Interviewer: The target is the glutamine amidotransferase type-1 domain of Desulfotalea psychrophila GMP synthase: KIIILDFGSQTTQLIARRVREMKVYSEIHPFSLPLEKLKELNPTGIILSGGPCSVYDDDAPHSDAGLFELGVPVFGICYGAQLMIQQLGGSVEKAEKREFGKAEIQILNDSDLFAGLDVARSHQVWMSHGDRVEVIPDQFEVSAESAHSPYAALRHRSKPFVAVQFHPEVVHSIIGTDLLRNFVFGLCKCQAT

The starting minibinder is: QSEVDRLIEEVQAVDEDTLTEEDYKRYKELLEYAAEQMKNINPKKSQILMELILVLEYYYYMR

Structure prediction before any mutation:
Amino acid sequence: KIIILDFGSQTTQLIARRVREMKVYSEIHPFSLPLEKLKELNPTGIILSGGPCSVYDDDAPHSDAGLFELGVPVFGICYGAQLMIQQLGGSVEKAEKREFGKAEIQILNDSDLFAGLDVARSHQVWMSHGDRVEVIPDQFEVSAESAHSPYAALRHRSKPFVAVQFHPEVVHSIIGTDLLRNFVFGLCKCQAT
Amino acid sequence: QSEVDRLIEEVQAVDEDTLTEEDYKRYKELLEYAAEQMKNINPKKSQILMELILVLEYYYYMR
């Protein structure tokens, strides 16, 4: 079971649809889902959706950081990536230019999300953000970059935490299905039904 | 109720299975215009409007 925490992106339903297309069960829950309730759902993996807020806004949606202690893989997408990094000791900043539209990423490390993808070529993704990760915690490394997002994708060095600044769930992110498949089956070890 | 808020609610209520090409093109045009009008006034709402286009693109192209 994949649990998707909703931080306000209009595309959150598309994440669930992509996972369902892989024959894997998922549930969307509010970002405010209490940690105790999240444990009761017994997730095999957790996805943190995008959203329109900055992590530093007074009313910014924050989930209980205890979710990172549950022993399950976590995939942060756009806002969810920024929240993951901020909650785990990094920082987020406003980007010099808002990045909105098609972008090309270069894969730097083909482990975890990028397993089986061609690292010799760039890949088209869809960016939609005004903020970006500024400082990453020492425990994370960069797994992909783009011209305007040096931290287009990040992975934790020892825990199954992965993050992307782009939206793998939308049609314009050409490799998005591959990334979601690698998370669901590669990191989470889900079984298709 | 602003016209932008009404548009957001209308698009959020769209039935994926009945979305026509004409409706998709009309909604996309309306959403793009509204997002441009809002980009400096309310950037968060502008982002919501643009994300709805992505949802409609999924419905139209992936069904």

Designer: Every structure and effect here comes from prediction, not measurement.

Interviewer: Is M50Q/Y59V expected to keep, gain or lose binding?

Designer: Binder Met50 rests against target Phe100, while Tyr59 grazes target Arg17. The mutant is likely to lose binding. Both replacements keep those contacts, but binder Gln47 loses its hydrogen bond to target Gly51's backbone and Lys44 leaves target Cys53, which may explain the loss.

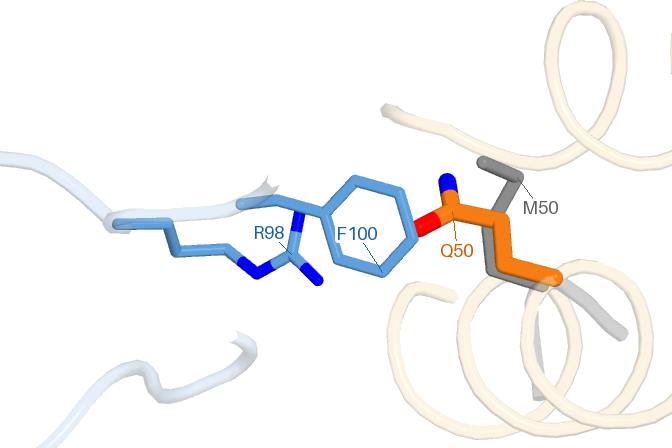
M50Q near target Arg98 and Phe100, with the old side chain gray, the new orange and the target blue. These views use one predicted model apiece and draw its polar contacts as dashes; the text follows the consensus of the predictions, so the two can differ.

Interviewer: What is the expected effect of Q47H/E57D?

Designer: Besides that backbone bond, Gln47 touches target Pro52; Glu57 hydrogen-bonds to target His172. The pair is expected to enhance binding and becomes the current lead. Binder Asp57 keeps its bond, while His47 trades its own for contact with target Phe100. Ring against ring may help, though neither substitution is isolated.

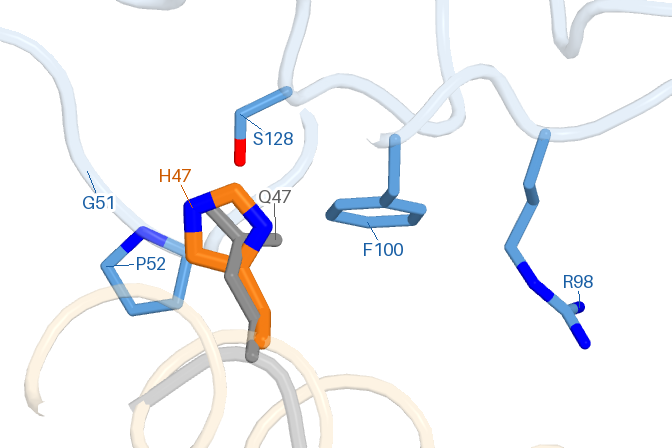
Q47H with target Gly51, Pro52 and Phe100.

Interviewer: Is E16T/V55S harmful or helpful?

Designer: Glu16 forms a salt bridge with target Arg17, and Val55 sits against target Gln10 and Thr11. Very harmful, the prediction suggests. Thr16 has no steady contact and Ser55 only brushes the surface, so losing charge pairing and nonpolar packing together probably matters.

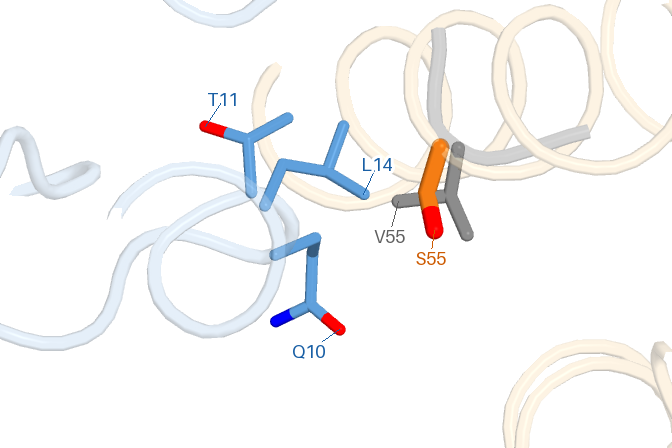
V55S with target Gln10, Thr11 and Leu14.

Interviewer: Will E16D/Y58F let the binder engage more strongly?

Designer: Glu16 pairs with target Arg17; Tyr58 lies across target Leu14, Arg17, Arg18 and Val171 and hydrogen-bonds to target Glu21. No, it is predicted to bind about as strongly, so the lead stays. Asp16 keeps the bridge and Phe58 the packing, suggesting the hydroxyl's bond is dispensable.

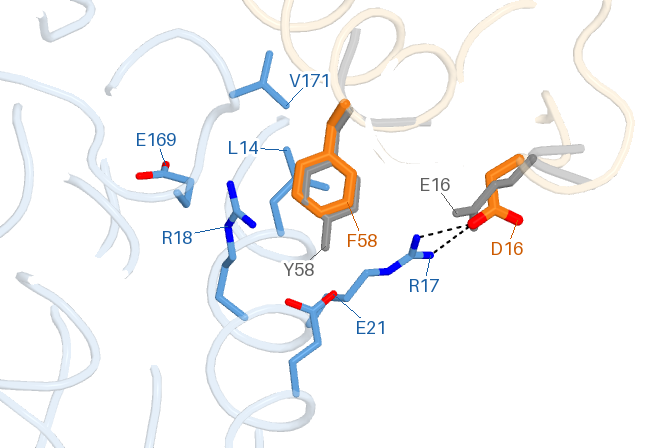
E16D/Y58F with target Leu14, Arg17, Arg18 and Glu21.

Interviewer: Does K25H/Y58F keep, gain or lose binding?

Designer: Binder Lys25 has no steady target contact, and Tyr58 sits as before. This mutant likely gains binding and becomes the current lead. Phe58 again keeps the packing without the hydrogen bond, and His25 makes no lasting contact. The contacts don't explain the gain.

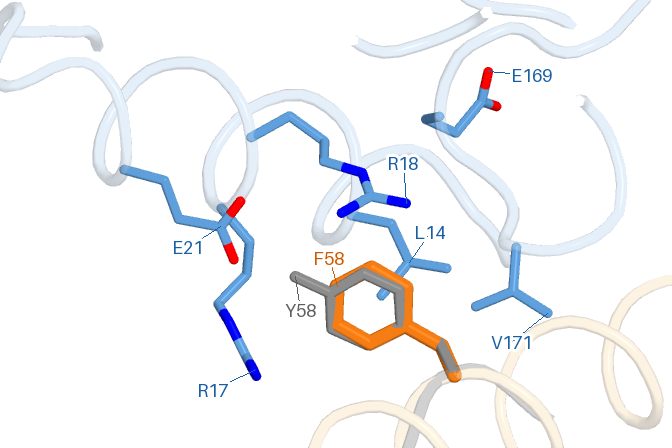
Y58F with target Leu14, Arg17, Arg18 and Val171.

Interviewer: What should I expect from Q37E/M50Q/M62R?

Designer: Binder Gln37 lacks a steady partner, Met50 touches target Phe100, and Met62 touches target Val171. Expect enhanced binding; all three enter the current lead. Glu37 remains unengaged, Gln50 and Arg62 keep those contacts, and Arg62 adds a salt bridge to target Glu21. That may outweigh repulsion from nearby target Arg18, but no substitution can take sole credit.

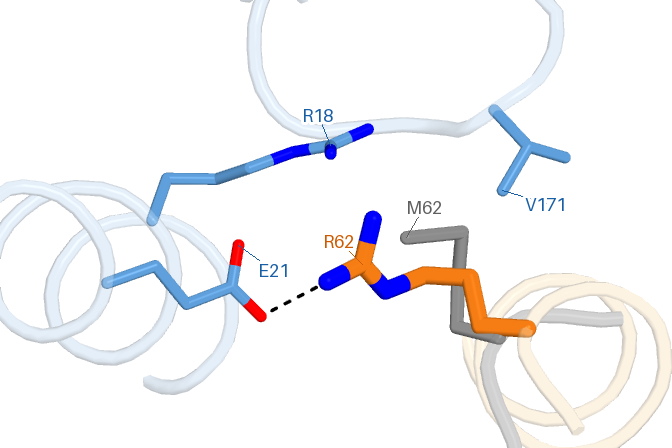
M62R with target Arg18, Glu21 and Val171.

Interviewer: Would K39E/E51F/L52R help or harm?

Designer: Lys39's backbone hydrogen-bonds to target Arg98. Glu51 bonds to target Ser9 and the backbone of target Gln10, a residue binder Leu52 also touches. The predicted harm is large, with no reliable bound arrangement. Phenylalanine cannot replace glutamate's hydrogen bonds, one plausible cause among three substitutions.

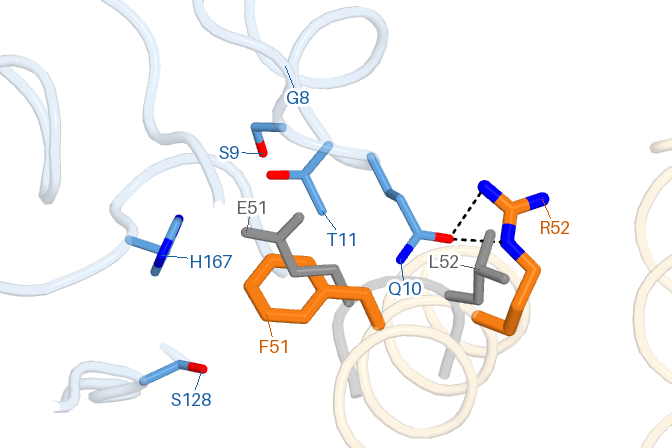
E51F/L52R with target Ser9, Gln10 and Thr11.

Interviewer: Will E16K/V55T strengthen engagement?

Designer: Glu16 pairs with target Arg17, and Val55 meets target Gln10 and Thr11. No, predicted binding weakens. Thr55 keeps valine's contacts, but Lys16 loses the bridge, presumably because lysine and arginine are both positive.

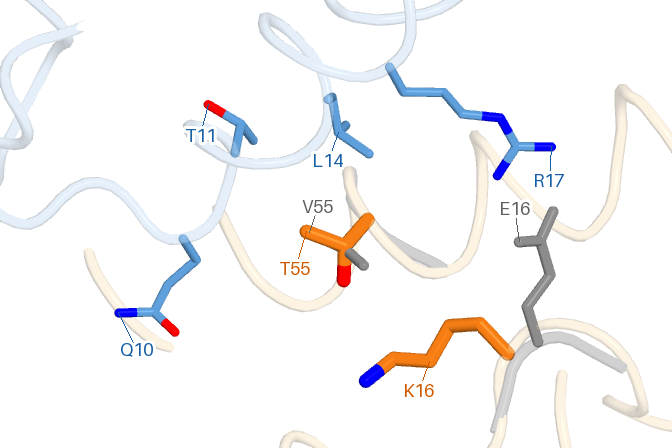
E16K/V55T with target Gln10, Thr11 and Arg17.

Interviewer: Should K39S/K44E/F58Q keep, gain or lose binding?

Designer: Lys39 bonds to target Arg98. Lys44 lies along target Pro52 and Cys53 and pairs with target Asp57, while Phe58 covers the patch around target Leu14. It is likely to lose a great deal. Ser39 retains the backbone bond, but Glu44 faces a like charge. Gln58 hydrogen-bonds to target Arg18 and Val171's backbone, yet packs only against target Leu14. Repulsion and reduced packing probably outweigh those bonds.

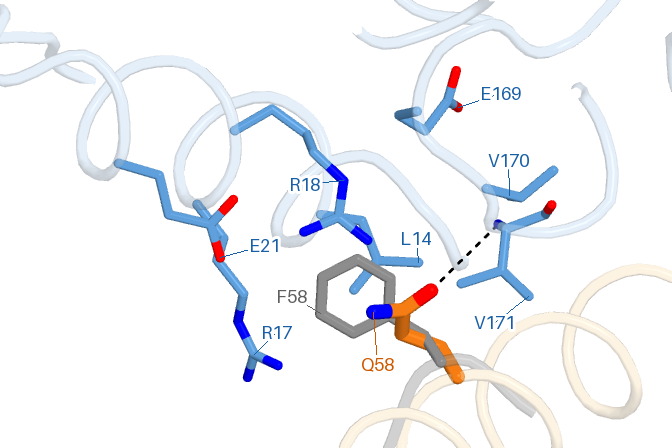
F58Q with target Leu14, Arg18 and Val171.

Interviewer: What effect is expected of K39A/Q50H?

Designer: Lys39 has its backbone bond to target Arg98, and Gln50 touches target Phe100. Essentially none is expected, so the lead stands. His50 keeps its contact, while Ala39 disengages. Binder His47 gains a hydrogen bond to target Arg98, perhaps compensating.

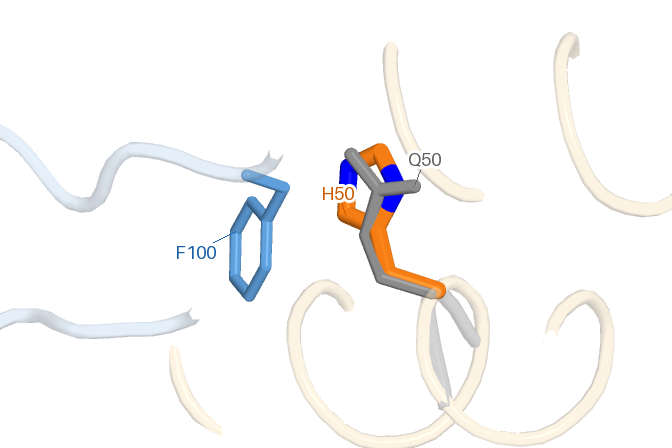
Q50H beside target Phe100.

Interviewer: Is N42D/Q50H harmful or helpful?

Designer: Binder Asn42, in a loop, has no steady partner; Gln50 meets target Phe100. Neither, by the prediction, and the lead is unchanged. Asp42 stays unengaged, His50 keeps the contact, and binder His47 again bonds to target Arg98. Position 50 seems to accept either side chain.

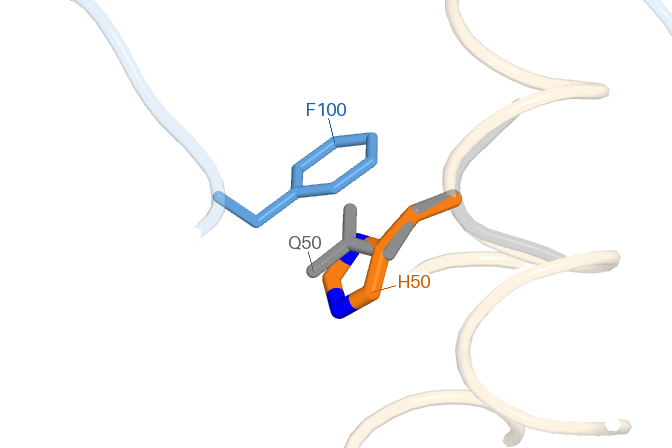
Q50H with target Phe100.

Interviewer: Will K39E/L54W make the binder hold more tightly?

Designer: Lys39 bonds to target Arg98, and Leu54 nestles among target Thr11, Trp126 and Val170. No, less tightly, as modelled. Trp54 additionally reaches target Ser128 and His167, but Glu39 only skims its partner and binder Phe58 loses target Arg18. The bulkier ring may disturb the helix's seating.

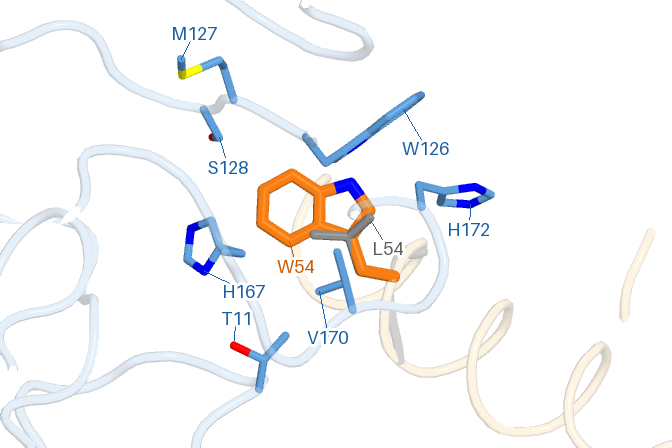
L54W with target Thr11, Trp126, Ser128, His167 and Val170.

Interviewer: Is binding kept, gained or lost with K44Y/L52I?

Designer: Lys44 contacts target Pro52, Cys53 and Asp57, and Leu52 meets target Gln10. Much of it is likely lost. Ile52 keeps its contact, but Tyr44 retains only target Pro52. As with glutamate at this position, the missing salt bridge is a plausible cause.

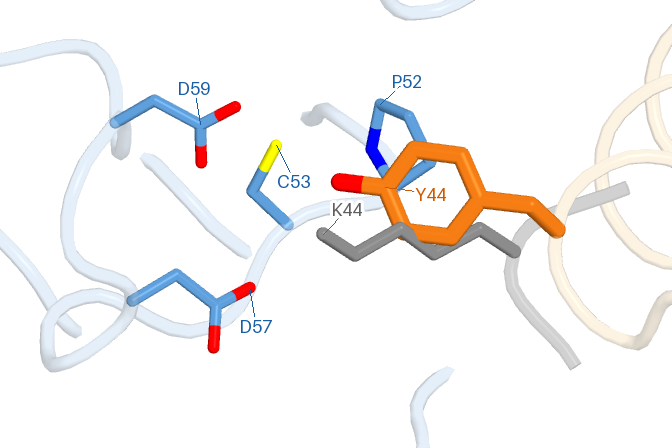
K44Y with target Pro52, Cys53, Asp57 and Asp59.

Interviewer: How is E51K/F58V expected to affect binding?

Designer: Glu51 bonds to target Ser9 and Gln10; Phe58 covers target Leu14, Arg17, Arg18 and Val171. It is expected to diminish binding greatly, and no convincing complex emerges. Lysine cannot accept hydrogen bonds and valine lacks the ring's reach, so both may contribute.

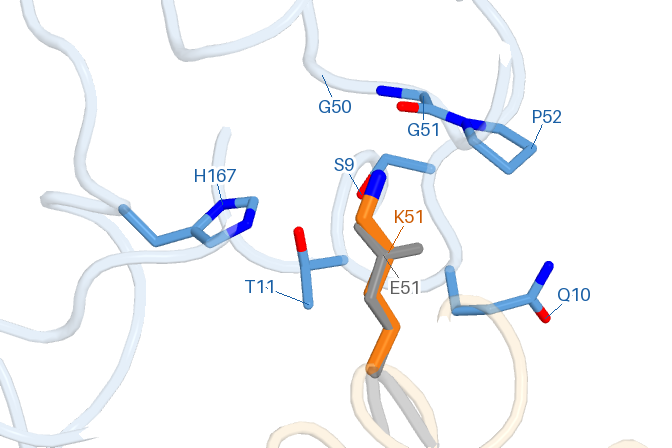
E51K laid onto the earlier design's pose, with target Ser9, Gln10 and Thr11.

Interviewer: Does E51M/F58I help or harm?

Designer: It replaces the same hydrogen-bonding glutamate and broadly packed ring. The prediction is severe harm, again without a trustworthy placement. Both replacements are uncharged, so charge reversal isn't needed for this pair of positions to fail; nonpolar bulk alone seems insufficient.

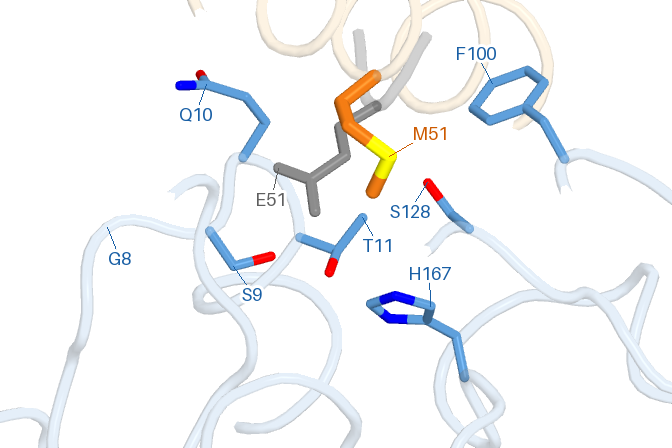
E51M with target Ser9, Gln10 and Thr11.

Interviewer: Will I48T/F58M engage the target more strongly?

Designer: Ile48 spans target Gln10 and Pro52, and Phe58 covers its usual patch. No, far less strongly, according to the prediction. Thr48 loses target Pro52 and Met58 loses target Val171. The smaller threonine and flexible methionine probably cover these surfaces less well.

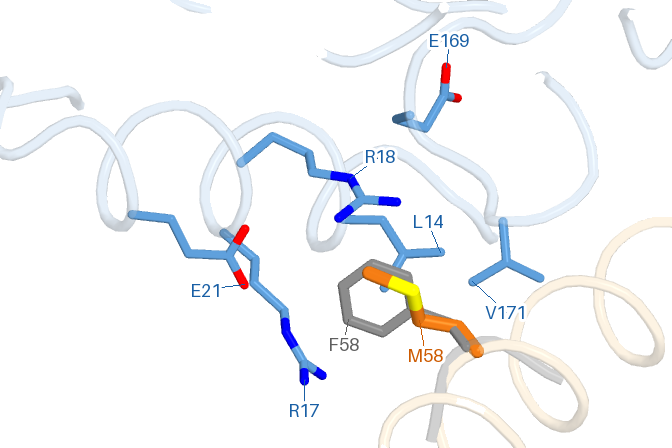
F58M with target Leu14, Arg17, Arg18 and Val171.

Interviewer: Would I48Q/L52Y keep, gain or lose binding?

Designer: Both original residues touch target Gln10, and Ile48 also reaches target Pro52. It would likely lose binding. Tyr52 gains a hydrogen bond to target Gln10, but binder Gln12 and Val55 lose their hold there. Gln48 also leaves target Pro52, and binder His47 leaves target Phe100. The new bond apparently cannot repay that disruption.

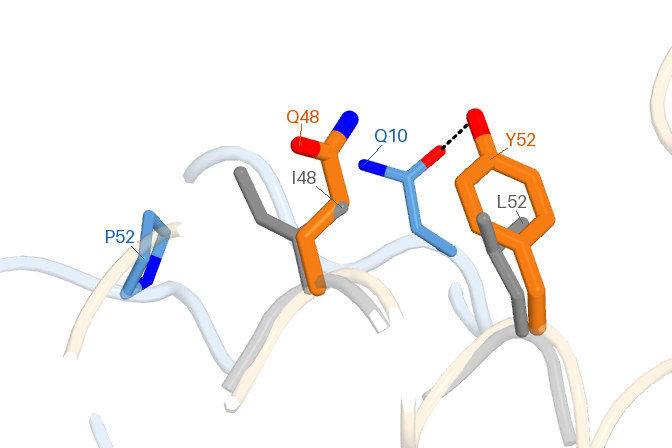
I48Q/L52Y with target Gln10 and Pro52.

Interviewer: Which design comes out best overall?

Designer: The lead carrying K25H/Q37E/Q47H/M50Q/E57D/Y58F/M62R, predicted to bind far better than the start, with a confidently modelled interface: QSEVDRLIEEVQAVDEDTLTEEDYHRYKELLEYAAEEMKNINPKKSHILQELILVLDFYYYRR

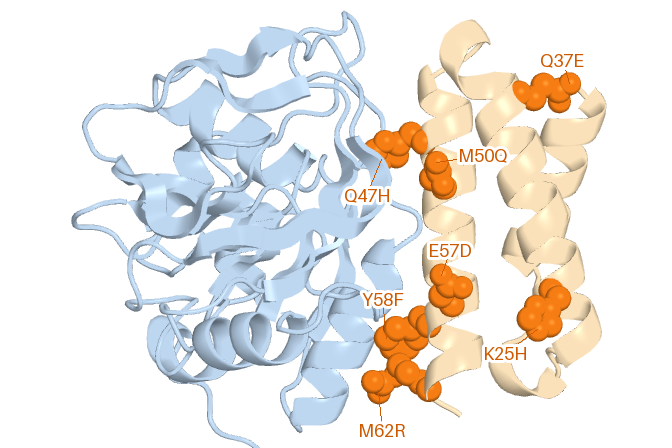
The final complex, target pale blue and binder pale orange, with changed side chains as orange spheres.

Interviewer: What does this target want from a binder?

Designer: Substitutions always come in groups here, so individual preferences are inferred. The predictions favor an interface carried by the binder's third helix, with matched polar partners: Glu51 for target Ser9 and Gln10, positive Lys44 for target Asp57, an acid at 57 for target His172, and Arg62 for target Glu21. An acid at binder loop position 16 complements target Arg17.

For packing, they favor the binder's aliphatic Ile48, Leu52, Leu54 and Val55, histidine at 47 between target Pro52 and Phe100, and an aromatic ring at 58 across target Leu14, Arg17, Arg18 and Val171. Binder position 50 accepts glutamine or histidine.

They disfavor removing or reversing the binder's charges at 16, 44 and 51, putting tryptophan at 54, making 48 or 55 polar, and giving up the ring at 58, even for new hydrogen bonds.